Biochemist: This site on a bacterial putative pre-16S rRNA nuclease mixes greasy side chains with charged residues and exposed backbone. How does a minibinder cover the grease without stranding polar groups away from water?

The target is: MSIVLGIDVGDVRVGLALSDEQRKVATPYKTVQKSQGNAEKEILTLIEQRGIDTLVVGLPLNAKGEKTEQCQKVEAFCLRLQKRASITIHFVDEHLTSEAAKERLGLSGAKAQAAHKKGLIDSVAASIILQEYLDSIR

The 88-residue starting binder is: NERELEDLMEIFGLVLFLGLLKYKRKRVDLEEKKEIYREAIENFFDEISEEEAEELFDEVAERLDRDPDKEKIVDFFKRRLREILASQ

The predicted pose of the binder on its target:
């Protein structure tokens, strides 16, 4: 099977994570800047180079499971990718997973500030999103 | 700065430890996934070579296989990464 790409779409940065070929474990991979179409370009390059056909994208639903304004931006970003690559996109509800898992990894508080500056937080968020999907298909 | 680098190394070390432990428990072949981790290390730590990142991954994975102790593994990762970065 091809590896799966996990994505945390933010306002200024996009966090990326990759699975193994057996689709069992998500790994934080990279964080890219969004400006000037850079994130789309880097993602499309990665899709081509790695033969990726499946993306897992976080969808920032609210506590009641309803779509927010940010969801529309995420969906628009995904549509731009789909116009240029043959990919299947799965959405994962970010509300249910991210804060508790981030806290278990020590990504809250003062220690997380350095990781945030380097974009590690964004890529870890993407890996949590991806891992939830991987766990759901087994 | 050095404090920020130390915090980054510790958090990445924790992420690496948990990821490798999960590979072991799910019986995923670590050799097949070395490339992903090598690239992740290169993406988050400047001035580390491909060979150095691969060696670091191998050393961490080997130690985890013998003794999956979180503190020991994270401390080892930080020490080796400091040595590698200092030799630049």
């Amino acid at each position: 099977m091809s590896i799966v790409l996990g994505i945390d779409v933010g306002d200024v940065r996009v966090g990326l994570a990759l699975s193994d070929e057996q689709r069992k474990v998500a790994t934080p991979y990279k964080t890219v800047q969004k400006s000037q179409g850079n994130a789309e370009k880097e993602i499309l390059t990665l899709i081509e180079q790695r033969g990726i056909d499946t993306l897992v994208v976080g969808l920032p639903l609210n506590a009641k499971g309803e779509k927010t304004e940010q969801c529309q931006k995420v969906e628009a970003f995904c549509l731009r990718l789909q116009k240029r690559a043959s990919i299947t996109i799965h959405f994962v509800d970010e509300h249910l997973t991210s804060e508790a898992a981030k806290e278990r990894l020590g990504l809250s508080g003062a220690k997380a500030q350095a990781a945030h500056k380097k974009g590690l937080i964004d890529s870890v968020a993407a890996s949590i999103i991806l891992q939830e999907y991987l766990d759901s298909i087994r | 700065n050095e404090r920020e680098l130390e915090d980054l190394m510790e958090i990445f070390g924790l992420v690496l430890f948990l990821g490798l432990l999960k590979y072991k428990r799910k019986r995923v072949d670590l050799e097949e996934k070395k490339e992903i981790y090598r690239e992740a290390i290169e993406n988050f730590f400047d001035e580390i070579s491909e060979e150095e990142a691969e060696e670091l991954f191998d050393e961490v994975a080997e130690r985890l296989d013998r003794d999956p102790d979180k503190e020991k593994i994270v401390d080892f990762f930080k020490r080796r990464l400091r040595e590698i970065l200092a030799s630049q």

Structural biologist: Initially, binder helix 1 lays L8, I11 and F12 against target L120, while helix 2 follows the target strand from T27 to K30. All structures and binding changes here are computed, not measured.

Biochemist: In the binder, what comes of L to E at position 8, E to D at 10 and F to Q at 12?

Structural biologist: Predicted affinity decreases sharply. Two hydrophobic partners of target L120 turn polar, and the acid paired with target K111 shortens. Lost hydrophobic cover is plausible, but the variant cannot be placed reliably.

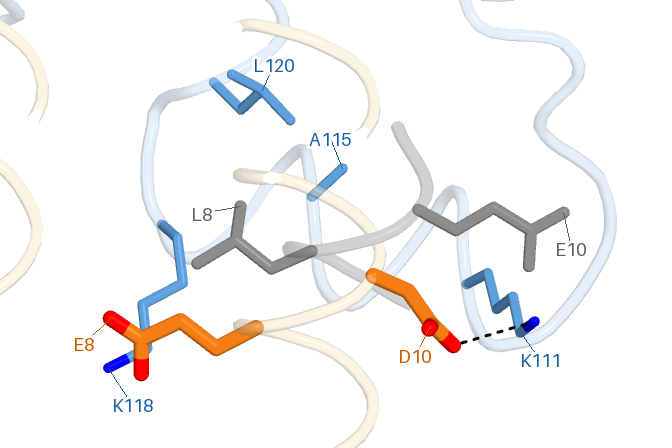
L to E at position 8 and E to D at 10, old side chains gray and new orange, with target K111, A115, K118 and L120 blue. Each close-up shows one of several predicted models, with close polar atoms joined by dashes; only those that persist from model to model count as bonds in the text.

Biochemist: And I to V at position 11, I to L at 36 and F to Y at 44?

Structural biologist: That design ranks lower. Originally, binder I11 and F44 meet target L120, and binder I36 meets target L18 and T27. The new arrangement is uncertain, and no swap can be singled out.

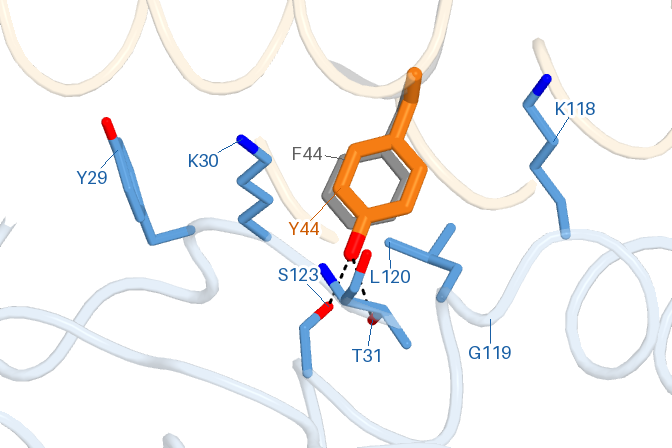
F to Y at position 44, with target Y29, K30, L120 and S123.

Biochemist: What about K to H at position 22, V to Y at 28 and F to N at 44?

Structural biologist: It ranks far lower, with no trustworthy geometry. Binder K22 and V28 originally touch the target loop spanning D20 to V25. Small, polar asparagine probably cannot replace phenylalanine against target L120.

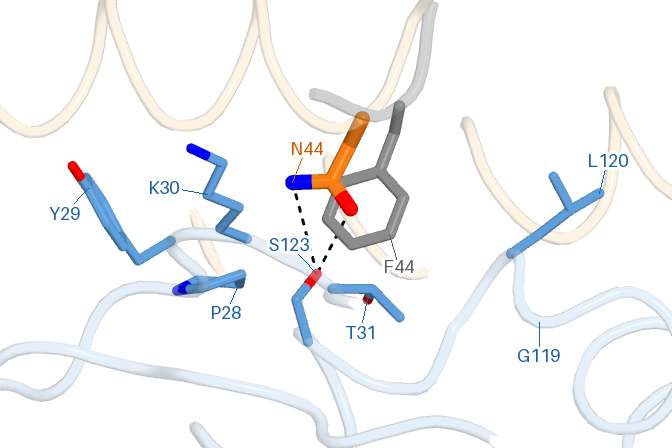
F to N at position 44, with target Y29, K30 and L120.

Biochemist: Take D to T at position 7, L to R at 18 and E to Q at 35.

Structural biologist: They are expected to reduce affinity. The old residues lie by target K111, L105 and R50, respectively. Added positive charge may suit this basic surface poorly, though the new contacts are unresolved.

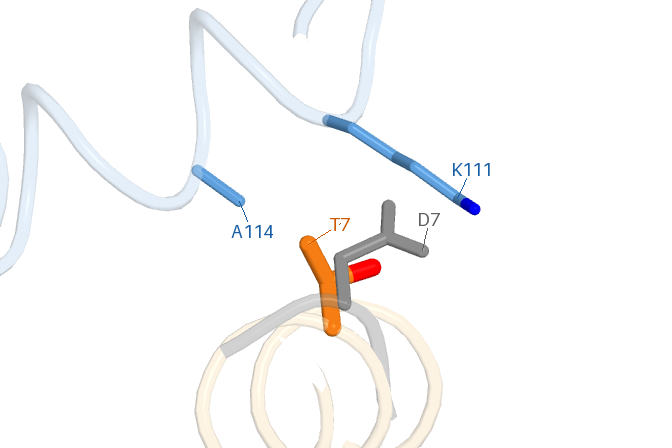
D to T at position 7, with target K111 and A114.

Biochemist: How about F to M at position 12, Y to M at 23 and V to A at 28?

Structural biologist: Predicted affinity decreases. The binder gives up a ring against target L120, a hydroxyl bonded to target T27 and some bulk beside target K24. What replaces those contacts is unclear.

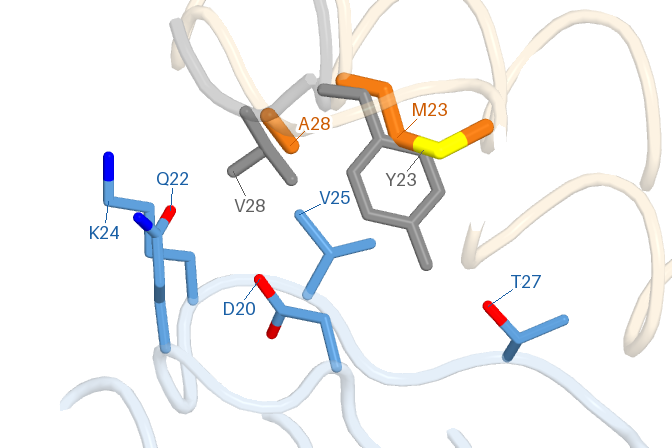
Y to M at position 23 and V to A at 28, with target D20, K24, V25 and T27.

Biochemist: Suppose I to Q at position 11, I to Y at 36 and E to L at 39?

Structural biologist: That is predicted to weaken binding greatly. Binder I11 sits among target L107, K111, A115 and L120, where an amide may be costly to bury. Leucine also cannot keep binder E39's salt bridge to target R50. Both explanations lack a dependable structure.

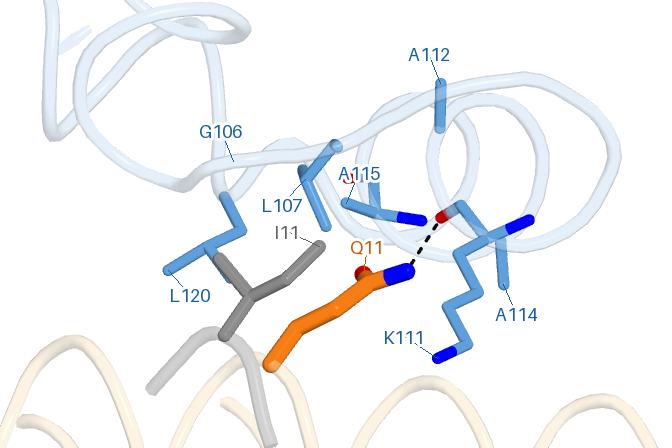
I to Q at position 11, with target L107, K111, A115 and L120.

Biochemist: And A to L at position 40 alone?

Structural biologist: It ranks lower. Alanine only grazes target P28 and Y29. Leucine might crowd this particular interface, but its placement is too uncertain to tell.

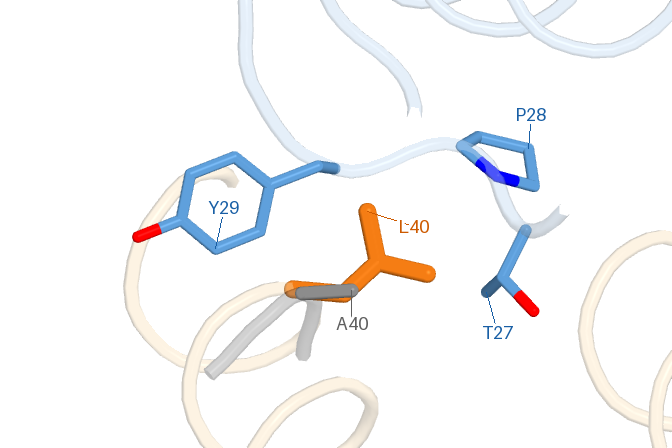
A to L at position 40, with target T27, P28 and Y29.

Biochemist: What of K to E at position 22, V to T at 28 and I to N at 36?

Structural biologist: Predicted affinity is essentially unchanged. Binder E22 still meets target V25, and binder N36 keeps its packing while hydrogen bonding to target S19's backbone. Threonine loosens contact with target D20 and K24, perhaps offsetting that. The starting sequence remains the working design.

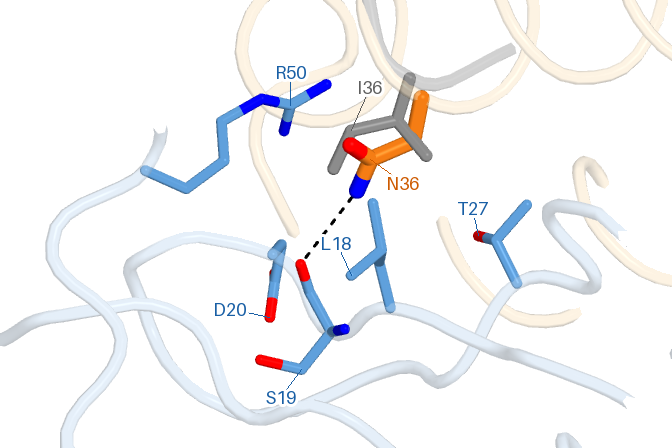
I to N at position 36, with target L18, S19 and T27.

Biochemist: Consider E to P at position 32, N to V at 43 and F to M at 44.

Structural biologist: The design ranks far lower and has no reliable docking. Proline removes an acid near target E21 but may disturb helix 2. Valine cannot make asparagine's hydrogen bond to target Y29's backbone, and the ring against target L120 disappears.

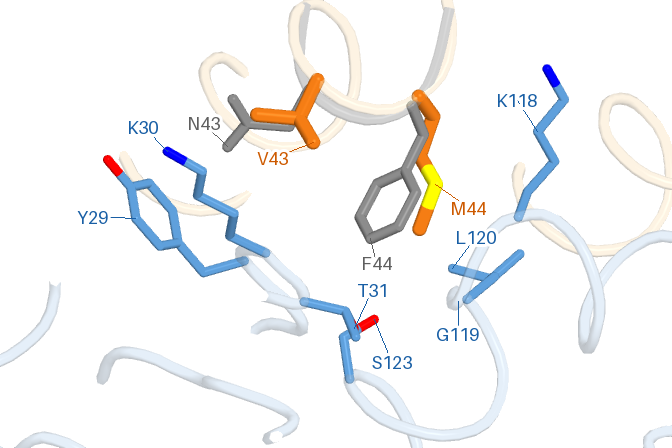
F to M at position 44 and N to V at 43, overlaid on the earlier design's pose, with target Y29, K30 and L120.

Biochemist: What about Y to Q at position 37, A to W at 40 and F to L at 44?

Structural biologist: These swaps are predicted to weaken binding. They remove rings contacting target T27 and L120 and add a bulky one near target P28. Poor fit is possible, but the new contacts are unknown.

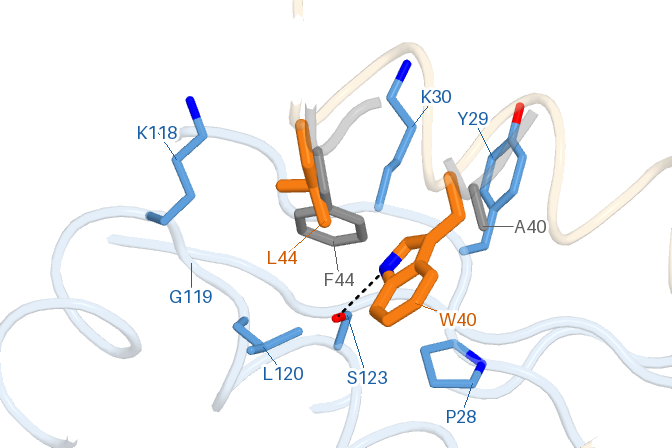
F to L at position 44 and A to W at 40, with target P28, Y29 and L120.

Biochemist: And K to Q at position 33 alone?

Structural biologist: Predicted affinity increases, and this becomes the working design. Glutamine keeps lysine's contact with target D20 and adds a hydrogen bond to target T27. A neutral amide can donate or accept such a bond, which may explain the gain.

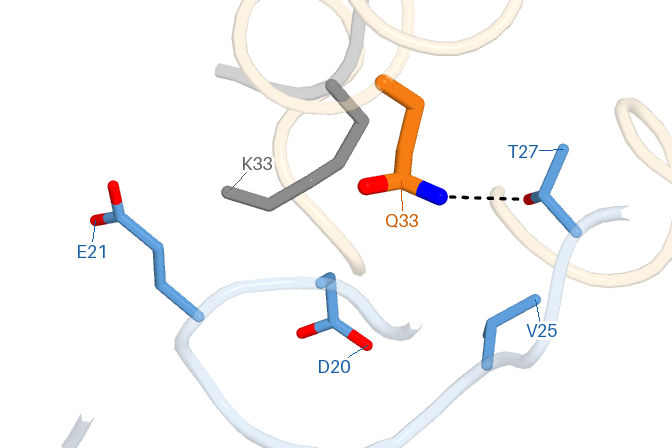
K to Q at position 33, with target D20 and T27.

Biochemist: From there, K to Y at position 22, K to R at 26 and Y to S at 37?

Structural biologist: That ranks lower. Binder Y22 still touches target V25, and binder R26 preserves a salt bridge to target D135. Serine, however, scarcely reaches target T27, so lost packing may contribute.

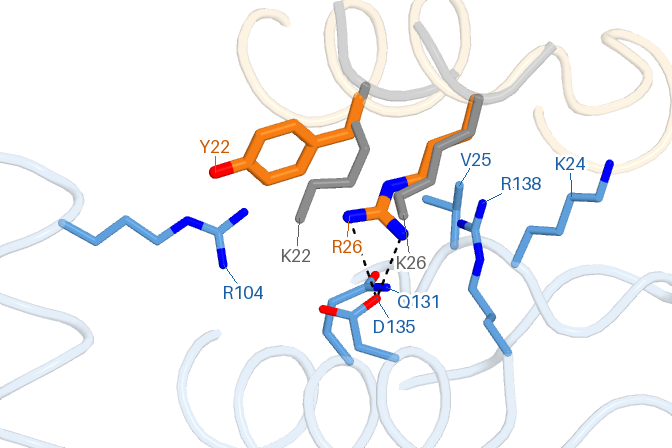
K to R at position 26 and K to Y at 22, with target V25, R104 and D135.

Biochemist: How about L to E at position 18, G to Q at 19 and Y to I at 23?

Structural biologist: They are expected to enhance affinity greatly, and all three enter the working design. Binder E18 forms a salt bridge with target R104, which leucine only brushed. Where glycine had no steady contact, glutamine rests on target P28 and hydrogen bonds to target R104 and A26's backbone. Isoleucine gives up tyrosine's bond to target T27; binder Q33 loses its bond there too, while binder Y37 gains one. The new polar pairings probably outweigh the losses, though no swap is isolated.

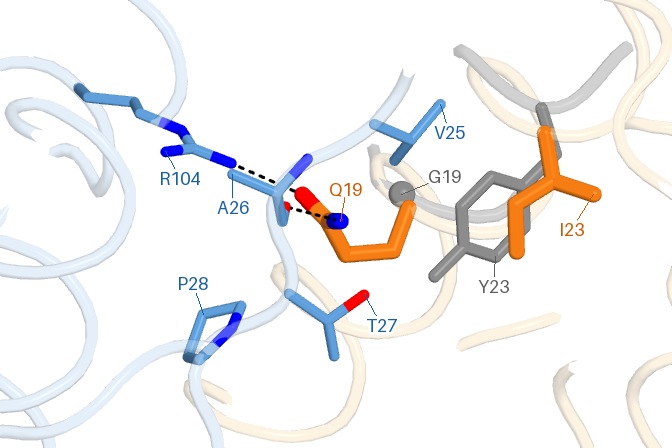
G to Q at position 19 and Y to I at 23, with target V25, A26, P28 and R104.

Biochemist: Then L to Q at position 8, K to L at 22 and K to R at 70?

Structural biologist: Predicted affinity decreases. Binder position 8 loses target L120, and position 22 nearly leaves target V25. Binder R70 newly bonds to target R104's backbone, but brings two positive charges together, perhaps cancelling the benefit.

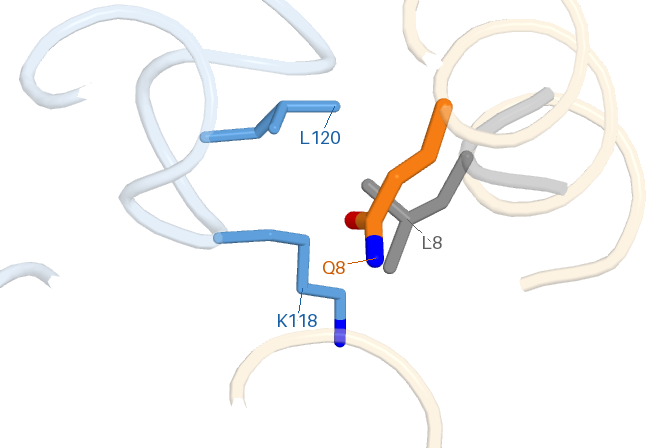
L to Q at position 8, with target K118 and L120.

Biochemist: Take Q to Y at position 19, I to V at 23 and V to F at 28.

Structural biologist: The design ranks far lower. Tyrosine leans on target V25 and forfeits glutamine's bonds to target A26 and R104, a likely cost. Binder V23 has no steady partner, and binder F28 lacks the old contact with target D20.

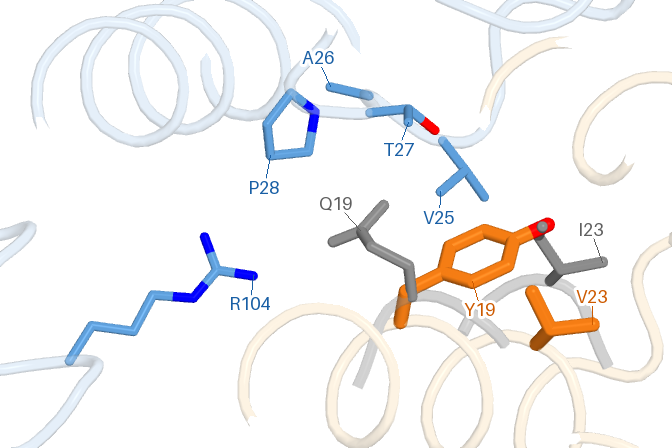
Q to Y at position 19 and I to V at 23, with target V25, A26 and R104.

Biochemist: What does F to Y at position 44 do alone?

Structural biologist: It is predicted to weaken binding greatly. The hydroxyl bonds to target S123, but the ring trades target K30 and G119 for K118, and binder Q19 loses its bond to target R104. Accommodating one hydroxyl seems to unsettle the wider interface.

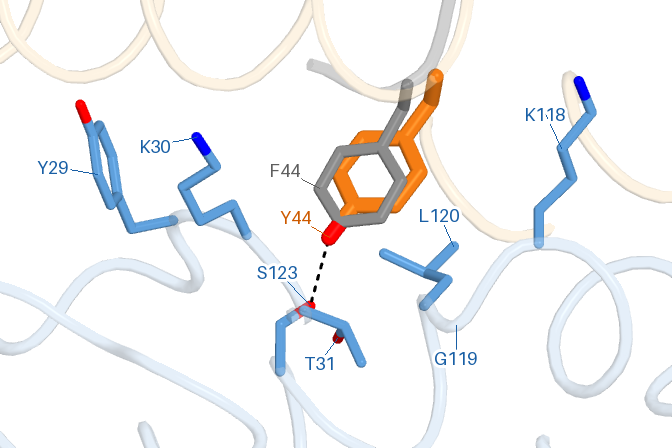
F to Y at position 44, with target K30, K118, L120 and S123.

Biochemist: And E to D at position 4, L to R at 8 and E to R at 10?

Structural biologist: Predicted affinity decreases steeply. The shorter acid loses its salt bridge to target K117, and binder R10 turns attraction to target K111 into likely repulsion. Binder R8 still touches target K118 and L120, but puts charge where leucine offered grease.

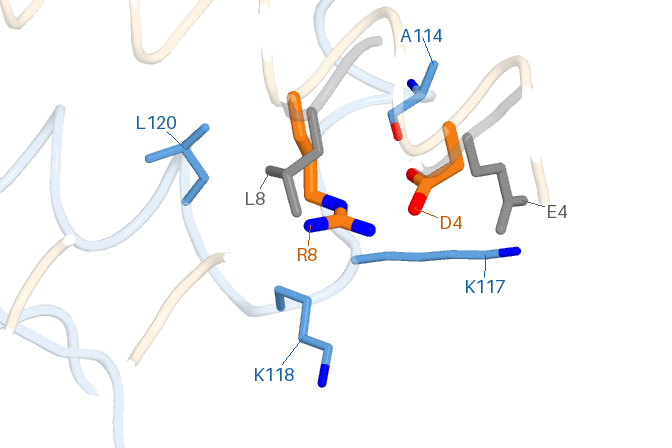
L to R at position 8 and E to D at 4, with target K117, K118 and L120.

Biochemist: What about A to L at position 40 in this working design?

Structural biologist: It ranks about the same and is not kept. Leucine makes fuller contact with target P28 and Y29, but binder L8 and I11 lose target L120, suggesting an even trade.

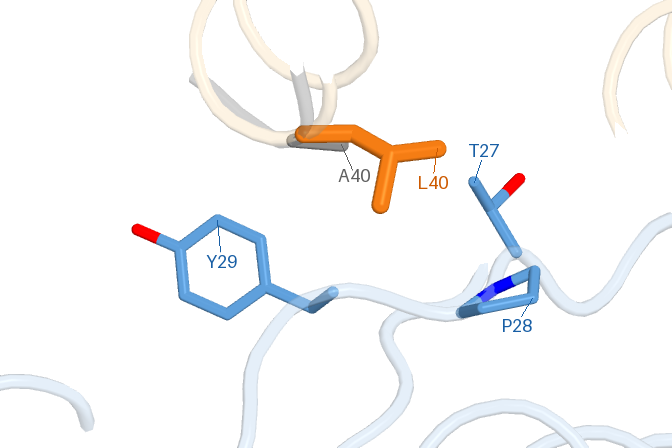
A to L at position 40, with target T27, P28 and Y29.

Biochemist: And I to V at position 11, Y to N at 37 and A to L at 40?

Structural biologist: That ranks higher and becomes the working design. Valine keeps isoleucine's partners, asparagine hardly reaches target T27, and leucine settles on target P28. Binder V15 shifts from target P28 to L120 and V124, while binder E18 loses its salt bridge. The smaller residues may make room for leucine, which brought no gain alone.

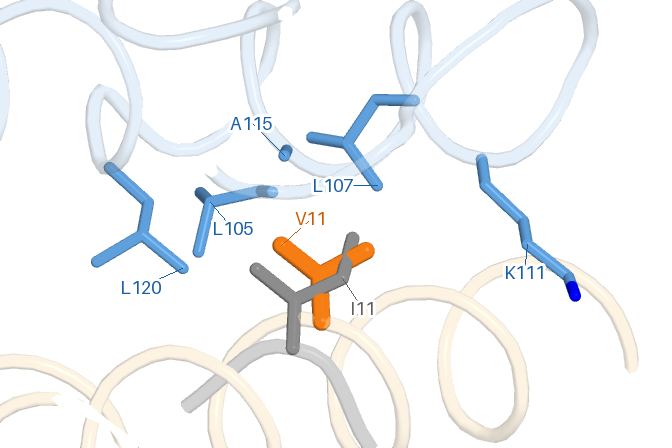
I to V at position 11, with target L107, K111, A115 and L120.

Biochemist: Which design is best overall?

Structural biologist: That one, which ranks far higher than the start. It carries V11, E18, Q19, I23, Q33, N37 and L40: NERELEDLMEVFGLVLFEQLLKIKRKRVDLEEQKEINRELIENFFDEISEEEAEELFDEVAERLDRDPDKEKIVDFFKRRLREILASQ

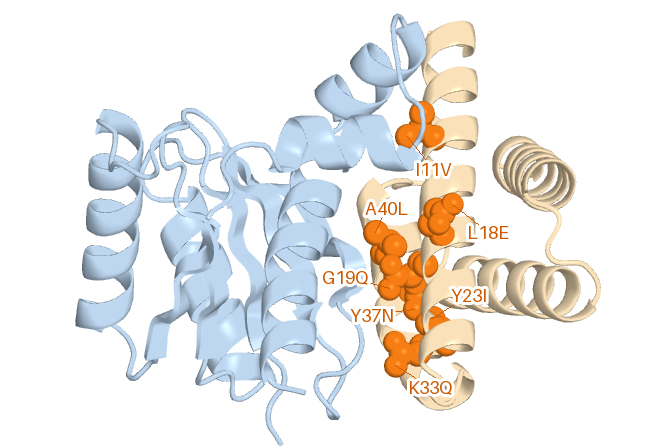
The final complex, target pale blue and binder pale orange, with side chains differing from the start as orange spheres.

Biochemist: So what does this target want from a binder?

Structural biologist: The predictions favor hydrophobic binder residues at 8, 11, 12 and 15 around target K118 and L120, with phenylalanine at 44. They favor amides at 19, 33 and 43, which finally hydrogen bond to target A26, D20 and Y29, respectively, and acids at 4, 10 and 39 facing target K117, K111 and R50. Most of these preferences are inferred from grouped swaps or contacts alone. Leucine at 40 depends on the surrounding sequence. The predictions argue against polar replacements in the hydrophobic patch, positive charge facing the target's helical lysines, and tyrosine at 44, even when it adds a hydrogen bond.